Designing a nanobody against a Tsi6 domain-containing protein

A lone tyrosine is the only aromatic residue in the helical site considered here, on a Tsi6 domain-containing protein. The binder is a nanobody (VHH), whose variable loops are CDR1, CDR2 and CDR3. All structures and binding changes come from a computer model's assessment of each interface, not from measurement.

Target sequence, possibly one domain of the protein: MSERLKLLESGKKRCDELLSKYPGSVALQSVAKQIEYLIELEQGIHSDRSRLKDITIGVLTAREIEQLDDDAAEIFYQIASASKVM

Starting nanobody: EVQLVESGGGVVQPGRSLRLSCAASGFTFSKNRMHWVRQAPGKGLEWIGNIRRKGETNYNPSLKSLVTISRDDSTNTLYLQMNSLRAEDTAIYYCARGPGYGPVVEDIYVDYWGKGTLVTVSS

Backbone model:
């Protein structure tokens, strides 16, 4: 498993844990969907790179998630940064 | 009101070390991420690194071996230690508050900036 895929899977796990605590969070729901897109791209399930410019994980994390869970936010920021070179 | 006041800048010889301080007031310092950013003459802003609420740090990879960020929540003070200073480290150094990780300045969401402190590395 690539280092990037390990990071993405870790983010998925933390996002799912946060969603169990905050199931109505639109920001967490969006981050989850974006991480799933990135995982599928990294695994080669699809090759659609056109949505990489639409990743908002960093902004959503800064505005909505860091105050809920600083450790999870760090993972999401790393994912946002990694997505810029995928 | 939020205030961030940097100190410790000045003229220093190449090869020397320097420690900058940032005194924070007007907010709960211990609950906020803090960043150091610098701007060399004629250049854009360069993110140096940050420190999280639990004390973990992230650094610009190009500067990681030269700098150390620390915080003292009991005195509301952020620190930047710089070693083996070079002429290219001449810049205005800012402390900043805001969420974010940022390997680049565009990825941090600074909501308050200090006034900056000038460091000049000159023989």
């Amino acid at each position: 498993m690539s280092e990037r895929l390990k990071l993405l899977e870790s983010g998925k796990k933390r996002c799912d844990e946060l969603l169990s605590k905050y199931p109505g969070s639109v920001a967490l729901q969006s981050v989850a969907k974006q991480i799933e897109y990135l995982i599928e791209l990294e695994q080669g399930i699809h090759s659609d790179r056109s949505r990489l410019k639409d990743i908002t994980i960093g902004v959503l994390t800064a505005r909505e998630i860091e105050q809920l869970d600083d450790d999870a936010a760090e993972i999401f920021y790393q994912i946002a940064s990694a997505s810029k070179v995928m | 009101e939020v205030q961030l006041v940097e100190s410790g800048g000045g003229v220093v010889q190449p090869g020397r070390s320097l420690r900058l301080s940032c005194a924070a007031s007007g907010f709960t310092f211990s609950k906020n991420r803090m960043h150091w950013v610098r701007q060399a003459p004629g250049k854009g802003l360069e993110w140096i690194g940050n420190i999280r609420r639990k004390g973990e740090t992230n650094y610009n990879p190009s500067l990681k071996s030269l700098v150390t960020i620390s915080r003292d929540d009991s005195t509301n003070t952020l620190y930047l230690q710089m070693n083996s200073l070079r002429a290219e480290d001449t810049a205005i150094y800012y402390c900043a508050r805001g969420p974010g990780y940022g390997p680049v300045v565009e990825d941090i969401y600074v909501d308050y900036w200090g006034k900056g402190t000038l460091v000049t590395v000159s023989s």

Numbering runs sequentially along each chain rather than by an antibody scheme, and residues belong to the binder unless marked as the target's. Each design is made from, and compared with, the best so far, called the incumbent. The starting nanobody is the first incumbent.

1. What does Y101L, in CDR3, do to binding? Prediction: Binding is weaker in the calculation. Leucine replaces an aromatic ring and its hydroxyl with a smaller, branched hydrocarbon. Neither this design nor the starting one can be placed reliably on the target, so no contacts explain the difference. The starting nanobody remains the incumbent.

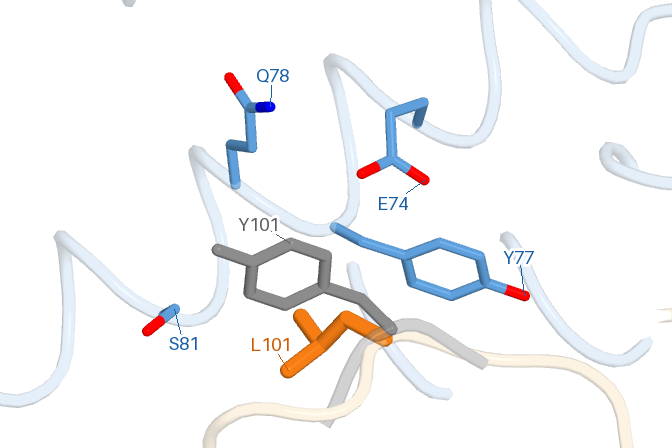
Y101L near target E74, Y77, Q78 and S81, with the old side chain in gray, the new one in orange and the target's residues in blue. Throughout, dashed lines are the polar contacts of just the one model drawn; some don't hold up in repeat predictions, and the text doesn't count them.

2. How does N32Y+D107E, spanning CDR1 and CDR3, compare? Prediction: Computed binding is essentially unchanged. Position 32 gains a ring, and the acid at 107 grows by one carbon. The incumbent offers no dependable contacts for comparison, and neither new side chain touches the target consistently, which may be why the added size brings nothing. Neither substitution is kept.

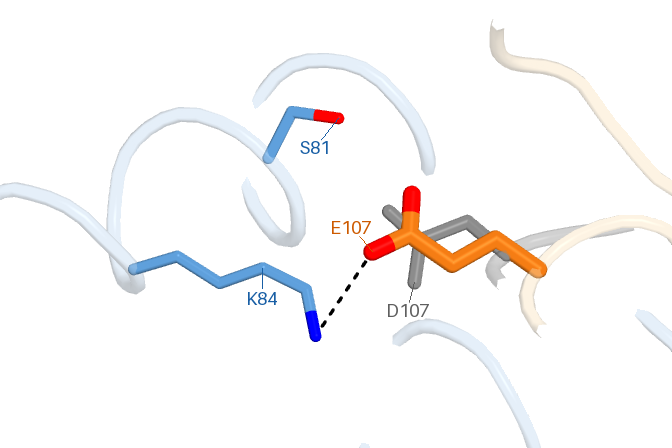
D107E beside target S81 and K84.

3. What follows from P99G in CDR3? Prediction: The calculation favors it. The previously uncertain complex now has a defined arrangement, in which G99 just grazes target E66 and Y77. Such light contact suggests that the benefit lies in the backbone: proline restricts its angles, whereas glycine may let the loop settle against the helices. This design becomes the incumbent.

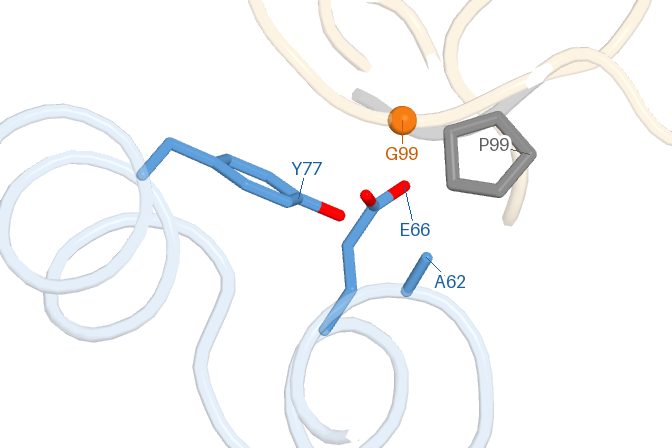
P99G with target A62, E66 and Y77.

4. What is the effect of R33N in CDR1? Prediction: Modelled binding is much weaker. In the incumbent, R33 lies against target E66 and Y77, forms salt bridges with target E66, D70 and E74, and hydrogen-bonds to the backbone of target D70. With asparagine, no reliable complex emerges. A short, neutral amide probably lacks both the reach and the charge to span this acidic patch. R33 stays.

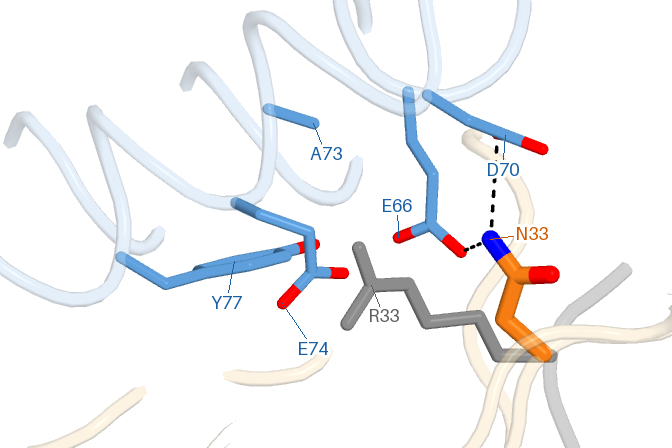
R33N among target E66, D70, A73, E74 and Y77.

5. How does R33Y+G100Y, placing tyrosines in CDR1 and CDR3, fare? Prediction: It is strongly disfavored by the calculation. The arginine that pairs with the target's acids is gone, and a bulky ring replaces a glycine that only brushes target Y77. The binder's position becomes uncertain. Losing R33 could be enough, as design 4 shows, so any crowding at 100 cannot be judged separately. The incumbent stands.

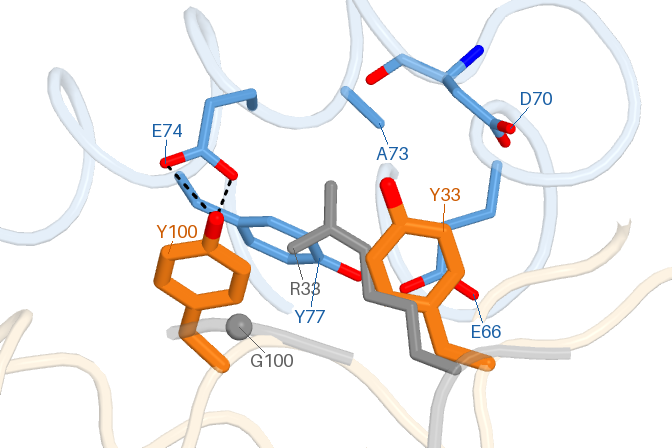
R33Y+G100Y with target E66, D70, A73, E74 and Y77.

6. What happens with G99D in CDR3? Prediction: Far weaker binding is expected. G99 sits at the edge of contact with target E66 and Y77, while the aspartate design has no dependable placement. A carboxylate here may be repelled by target E66, and any side chain reduces the backbone freedom that glycine allows. G99 is retained.

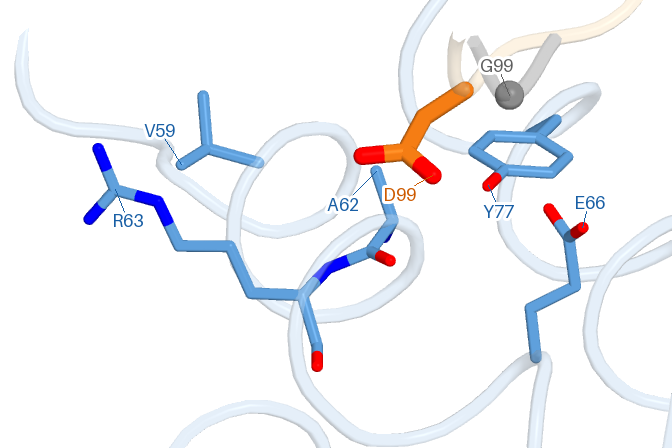
G99D laid onto the earlier design's pose, with target V59, A62, R63, E66 and Y77.

7. Does Y109T, farther along CDR3, alter binding? Prediction: Computed binding weakens. Y109 rests on target G58, V59 and Y77, where small residues beside an aromatic one offer a surface suited to a broad ring. With threonine, the model cannot settle on a complex, plausibly because the shorter side chain covers too little of that surface. Y109 stays.

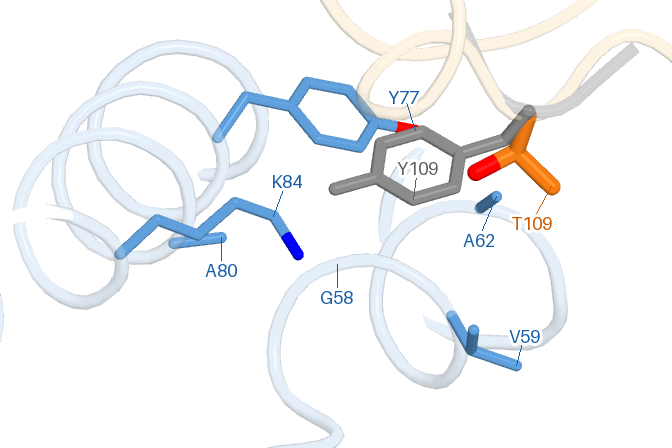
Y109T facing target G58, V59, A62, Y77, A80 and K84.

8. Where does K31S+Y101N, in CDR1 and CDR3, stand against the incumbent? Prediction: Modelled binding is much stronger. The backbone of K31 hydrogen-bonds to target Q67, whereas S31 makes no lasting contact. Y101 leans on target Y77 and Q78, whereas N101 hydrogen-bonds to target E74. Elsewhere, the G100 backbone gains a hydrogen bond to target Y77, and R33 loses its bond to the backbone of target D70 but keeps its salt bridges. A compact amide may suit the acidic surface and let CDR3 sit more snugly, although neither substitution is tested alone. Both enter the new incumbent.

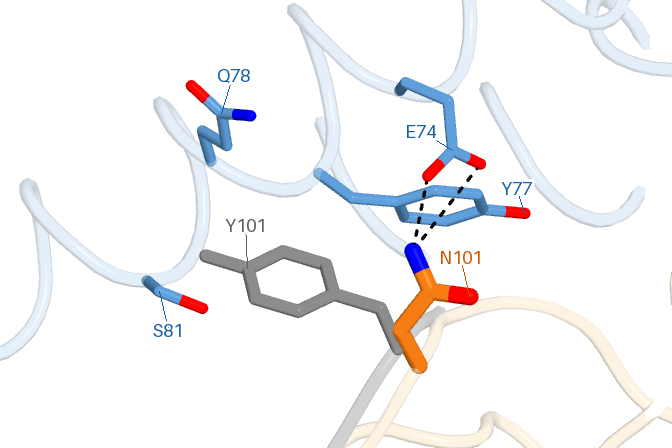
Y101N near target E74, Y77, Q78 and S81.

9. What comes of R33H+G99N, again in CDR1 and CDR3? Prediction: The calculation heavily disfavors the pair. R33 bridges target E66, D70 and E74, and G99 skims target A62, E66 and Y77. With both replaced, no trustworthy arrangement remains. Histidine is shorter than arginine and mostly uncharged at neutral pH, while asparagine adds bulk to the loop. Either could be responsible, and neither is kept.

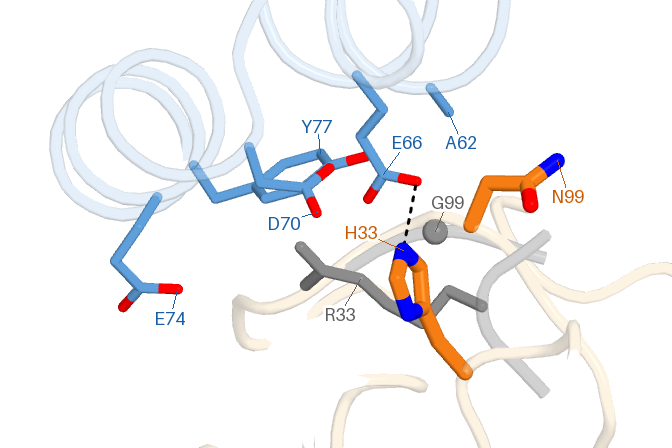
R33H+G99N with target A62, E66, D70, E74 and Y77.

10. How does the incumbent respond to E106A in CDR3? Prediction: Its computed binding becomes weaker. E106 makes only glancing contact with target K84, and A106 has no consistent partner. The S31 backbone gains a hydrogen bond to target Q67, but G100 loses its bond to target Y77. The glutamate may help through loose attraction to the lysine or by shaping the loop. E106 remains.

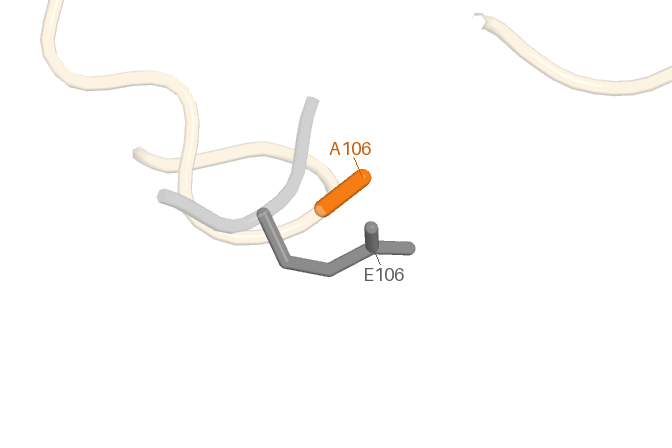
E106A, with no target residue close enough to be drawn.

11. What does E56N+G99P, in CDR2 and CDR3, bring? Prediction: Weaker binding is expected. Position 56 has no stable contact before or after. Proline presses against target A62, which glycine only grazes. New hydrogen bonds join N58 to target E74 and the G100 backbone to target E66, and N101 settles against target Y77. However, Y109 loses its packing against target G58 and Y77. Proline may reshape the loop at that ring's expense, in keeping with the preference for glycine in design 3, but E56N could contribute. The incumbent is unchanged.

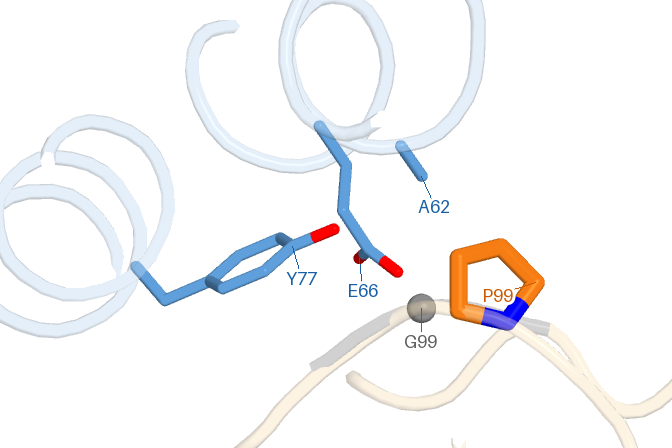
G99P beside target A62, E66 and Y77.

12. What about E56K, a charge reversal in CDR2? Prediction: The calculation shows no clear preference. Neither glutamate nor lysine engages the target steadily, so added positive charge seems to offer little without an acidic partner. This tolerance also points tentatively to proline as the cause in design 11. E56 stays.

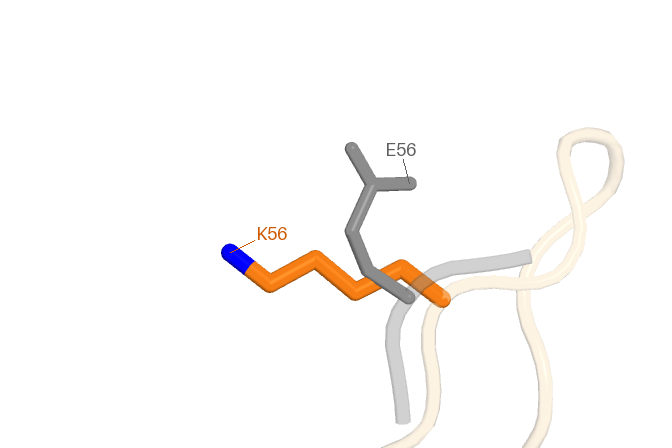
E56K, with no target residue near enough to show.

13. Does I108L, an exchange of isomers in CDR3, make a difference? Prediction: It is disfavored by the calculation. Neither residue holds a contact with the target, yet the interface shifts. R33 regains its hydrogen bond to the backbone of target D70 but loses its salt bridge to target E66. R52 loses its salt bridge to target E74, and G100 its hydrogen bond to target Y77. Isoleucine, which branches nearer the backbone, may support the loop's shape. I108 is retained.

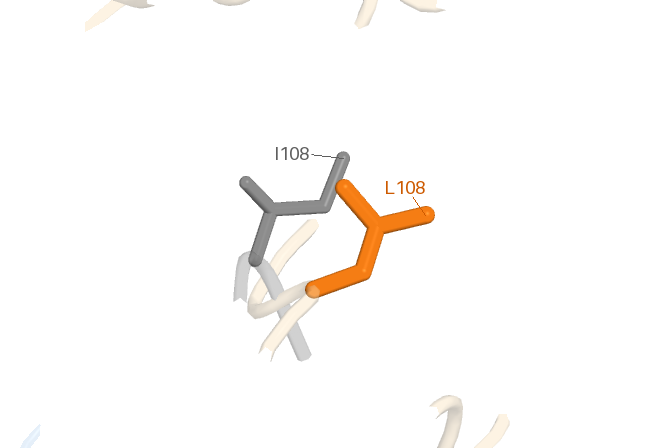
I108L, with no target residue within drawing distance.

14. How does G100D+D111S, both in CDR3, turn out? Prediction: Modelled binding is far weaker. In the incumbent, the G100 backbone bonds to target Y77 and D111 lightly touches target R63. The variant cannot be positioned with confidence. Aspartate might crowd the close approach at 100, or serine might remove a useful attraction, and the pair leaves these possibilities unresolved. Both are dropped.

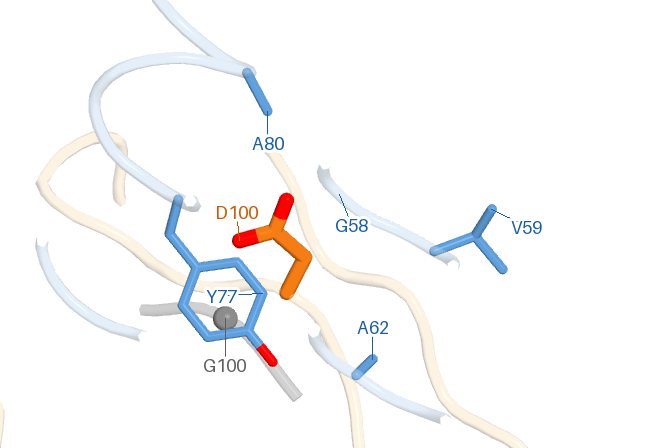
G100D laid onto the earlier design's pose, with target G58, V59, A62, Y77 and A80.

15. What results from V104T in CDR3? Prediction: Computed binding is stronger. Threonine keeps valine's branched shape while trading a methyl for a hydroxyl. Neither residue contacts the target consistently, so the contacts do not explain the gain, though a more polar side chain could suit a loop position exposed to water. This design becomes the incumbent.

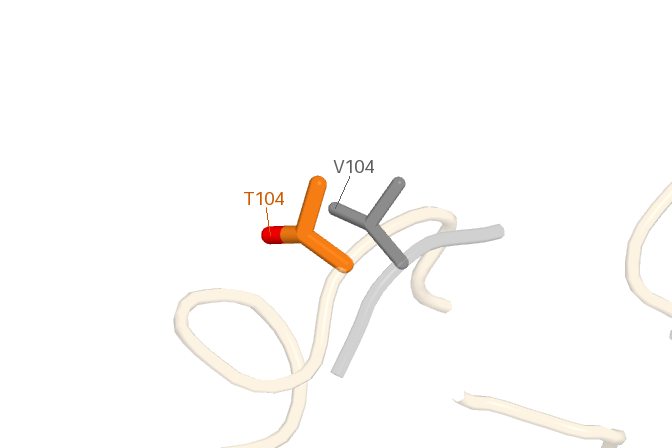
V104T, with no target residue close enough to appear.

16. What is the outcome of G100L+V110D, both in CDR3? Prediction: The pair is sharply disfavored by the calculation. The incumbent's G100 hydrogen-bonds through its backbone to target Y77, and V110 brushes target R63. The variant yields no reliable complex, even though aspartate could in principle pair with that arginine. Bulk at 100 or charge at 110 may distort the loop. Neither substitution carries forward.

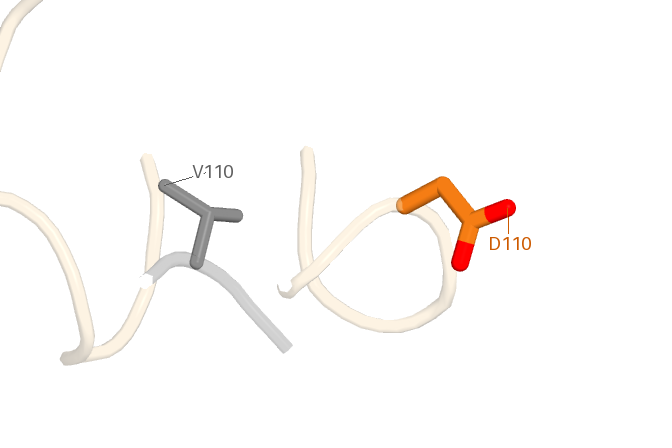
V110D laid onto the earlier design's pose, with no target residue near enough to draw.

17. How does R52S, in CDR2, affect binding? Prediction: Much weaker binding is expected. R52 forms salt bridges with target D70, D71 and E74 and lies against the last of these, while serine finds no steady partner. R53 gains a salt bridge to target D70, K54 packs against the same residue, and D111 pairs with target R63. These gains apparently cannot replace an arginine seated within the acidic cluster. R52 stays.

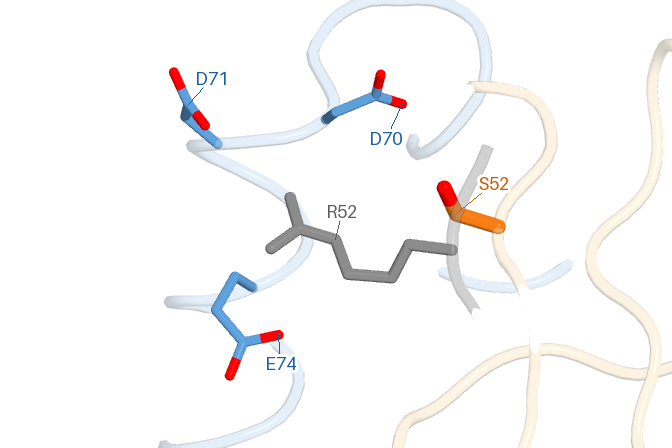
R52S opposite target D70, D71 and E74.

The best design overall is design 15, which carries K31S+P99G+Y101N+V104T. Its predicted binding is much stronger than the starting nanobody's, and its interface is modelled with confidence.

Final nanobody: EVQLVESGGGVVQPGRSLRLSCAASGFTFSSNRMHWVRQAPGKGLEWIGNIRRKGETNYNPSLKSLVTISRDDSTNTLYLQMNSLRAEDTAIYYCARGGGNGPTVEDIYVDYWGKGTLVTVSS

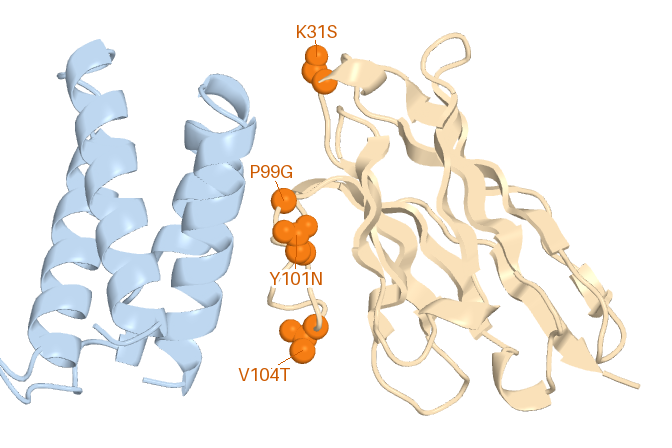
The whole final complex, with the target in pale blue, the binder in pale orange and the side chains that differ from the start as orange spheres.

Against this target, the predictions favor long, positively charged side chains facing the acidic patch. R33 engages target E66, D70 and E74, R52 engages target D70, D71 and E74, and K54 pairs with target D71. They also favor a broad aromatic side chain at 109, covering target G58, V59, A62 and Y77. An acid at 107 meets target K84 in the final model.

Within CDR3, the favored design has glycines at 99 and 100, with the G100 backbone bonded to target Y77, followed by a small amide at 101 bonded to target E74. The evidence for G99 is direct, whereas G100 is only replaced alongside other residues and N101 arrives together with S31. T104, E106 and I108 are each preferred to the alternative tried despite little or no contact, so the loop's shape probably matters too.

The predictions argue against replacing R33 or R52 with shorter, neutral residues, shrinking Y109, and putting proline or aspartate at 99. More tentatively, they also argue against adding a side chain at 100.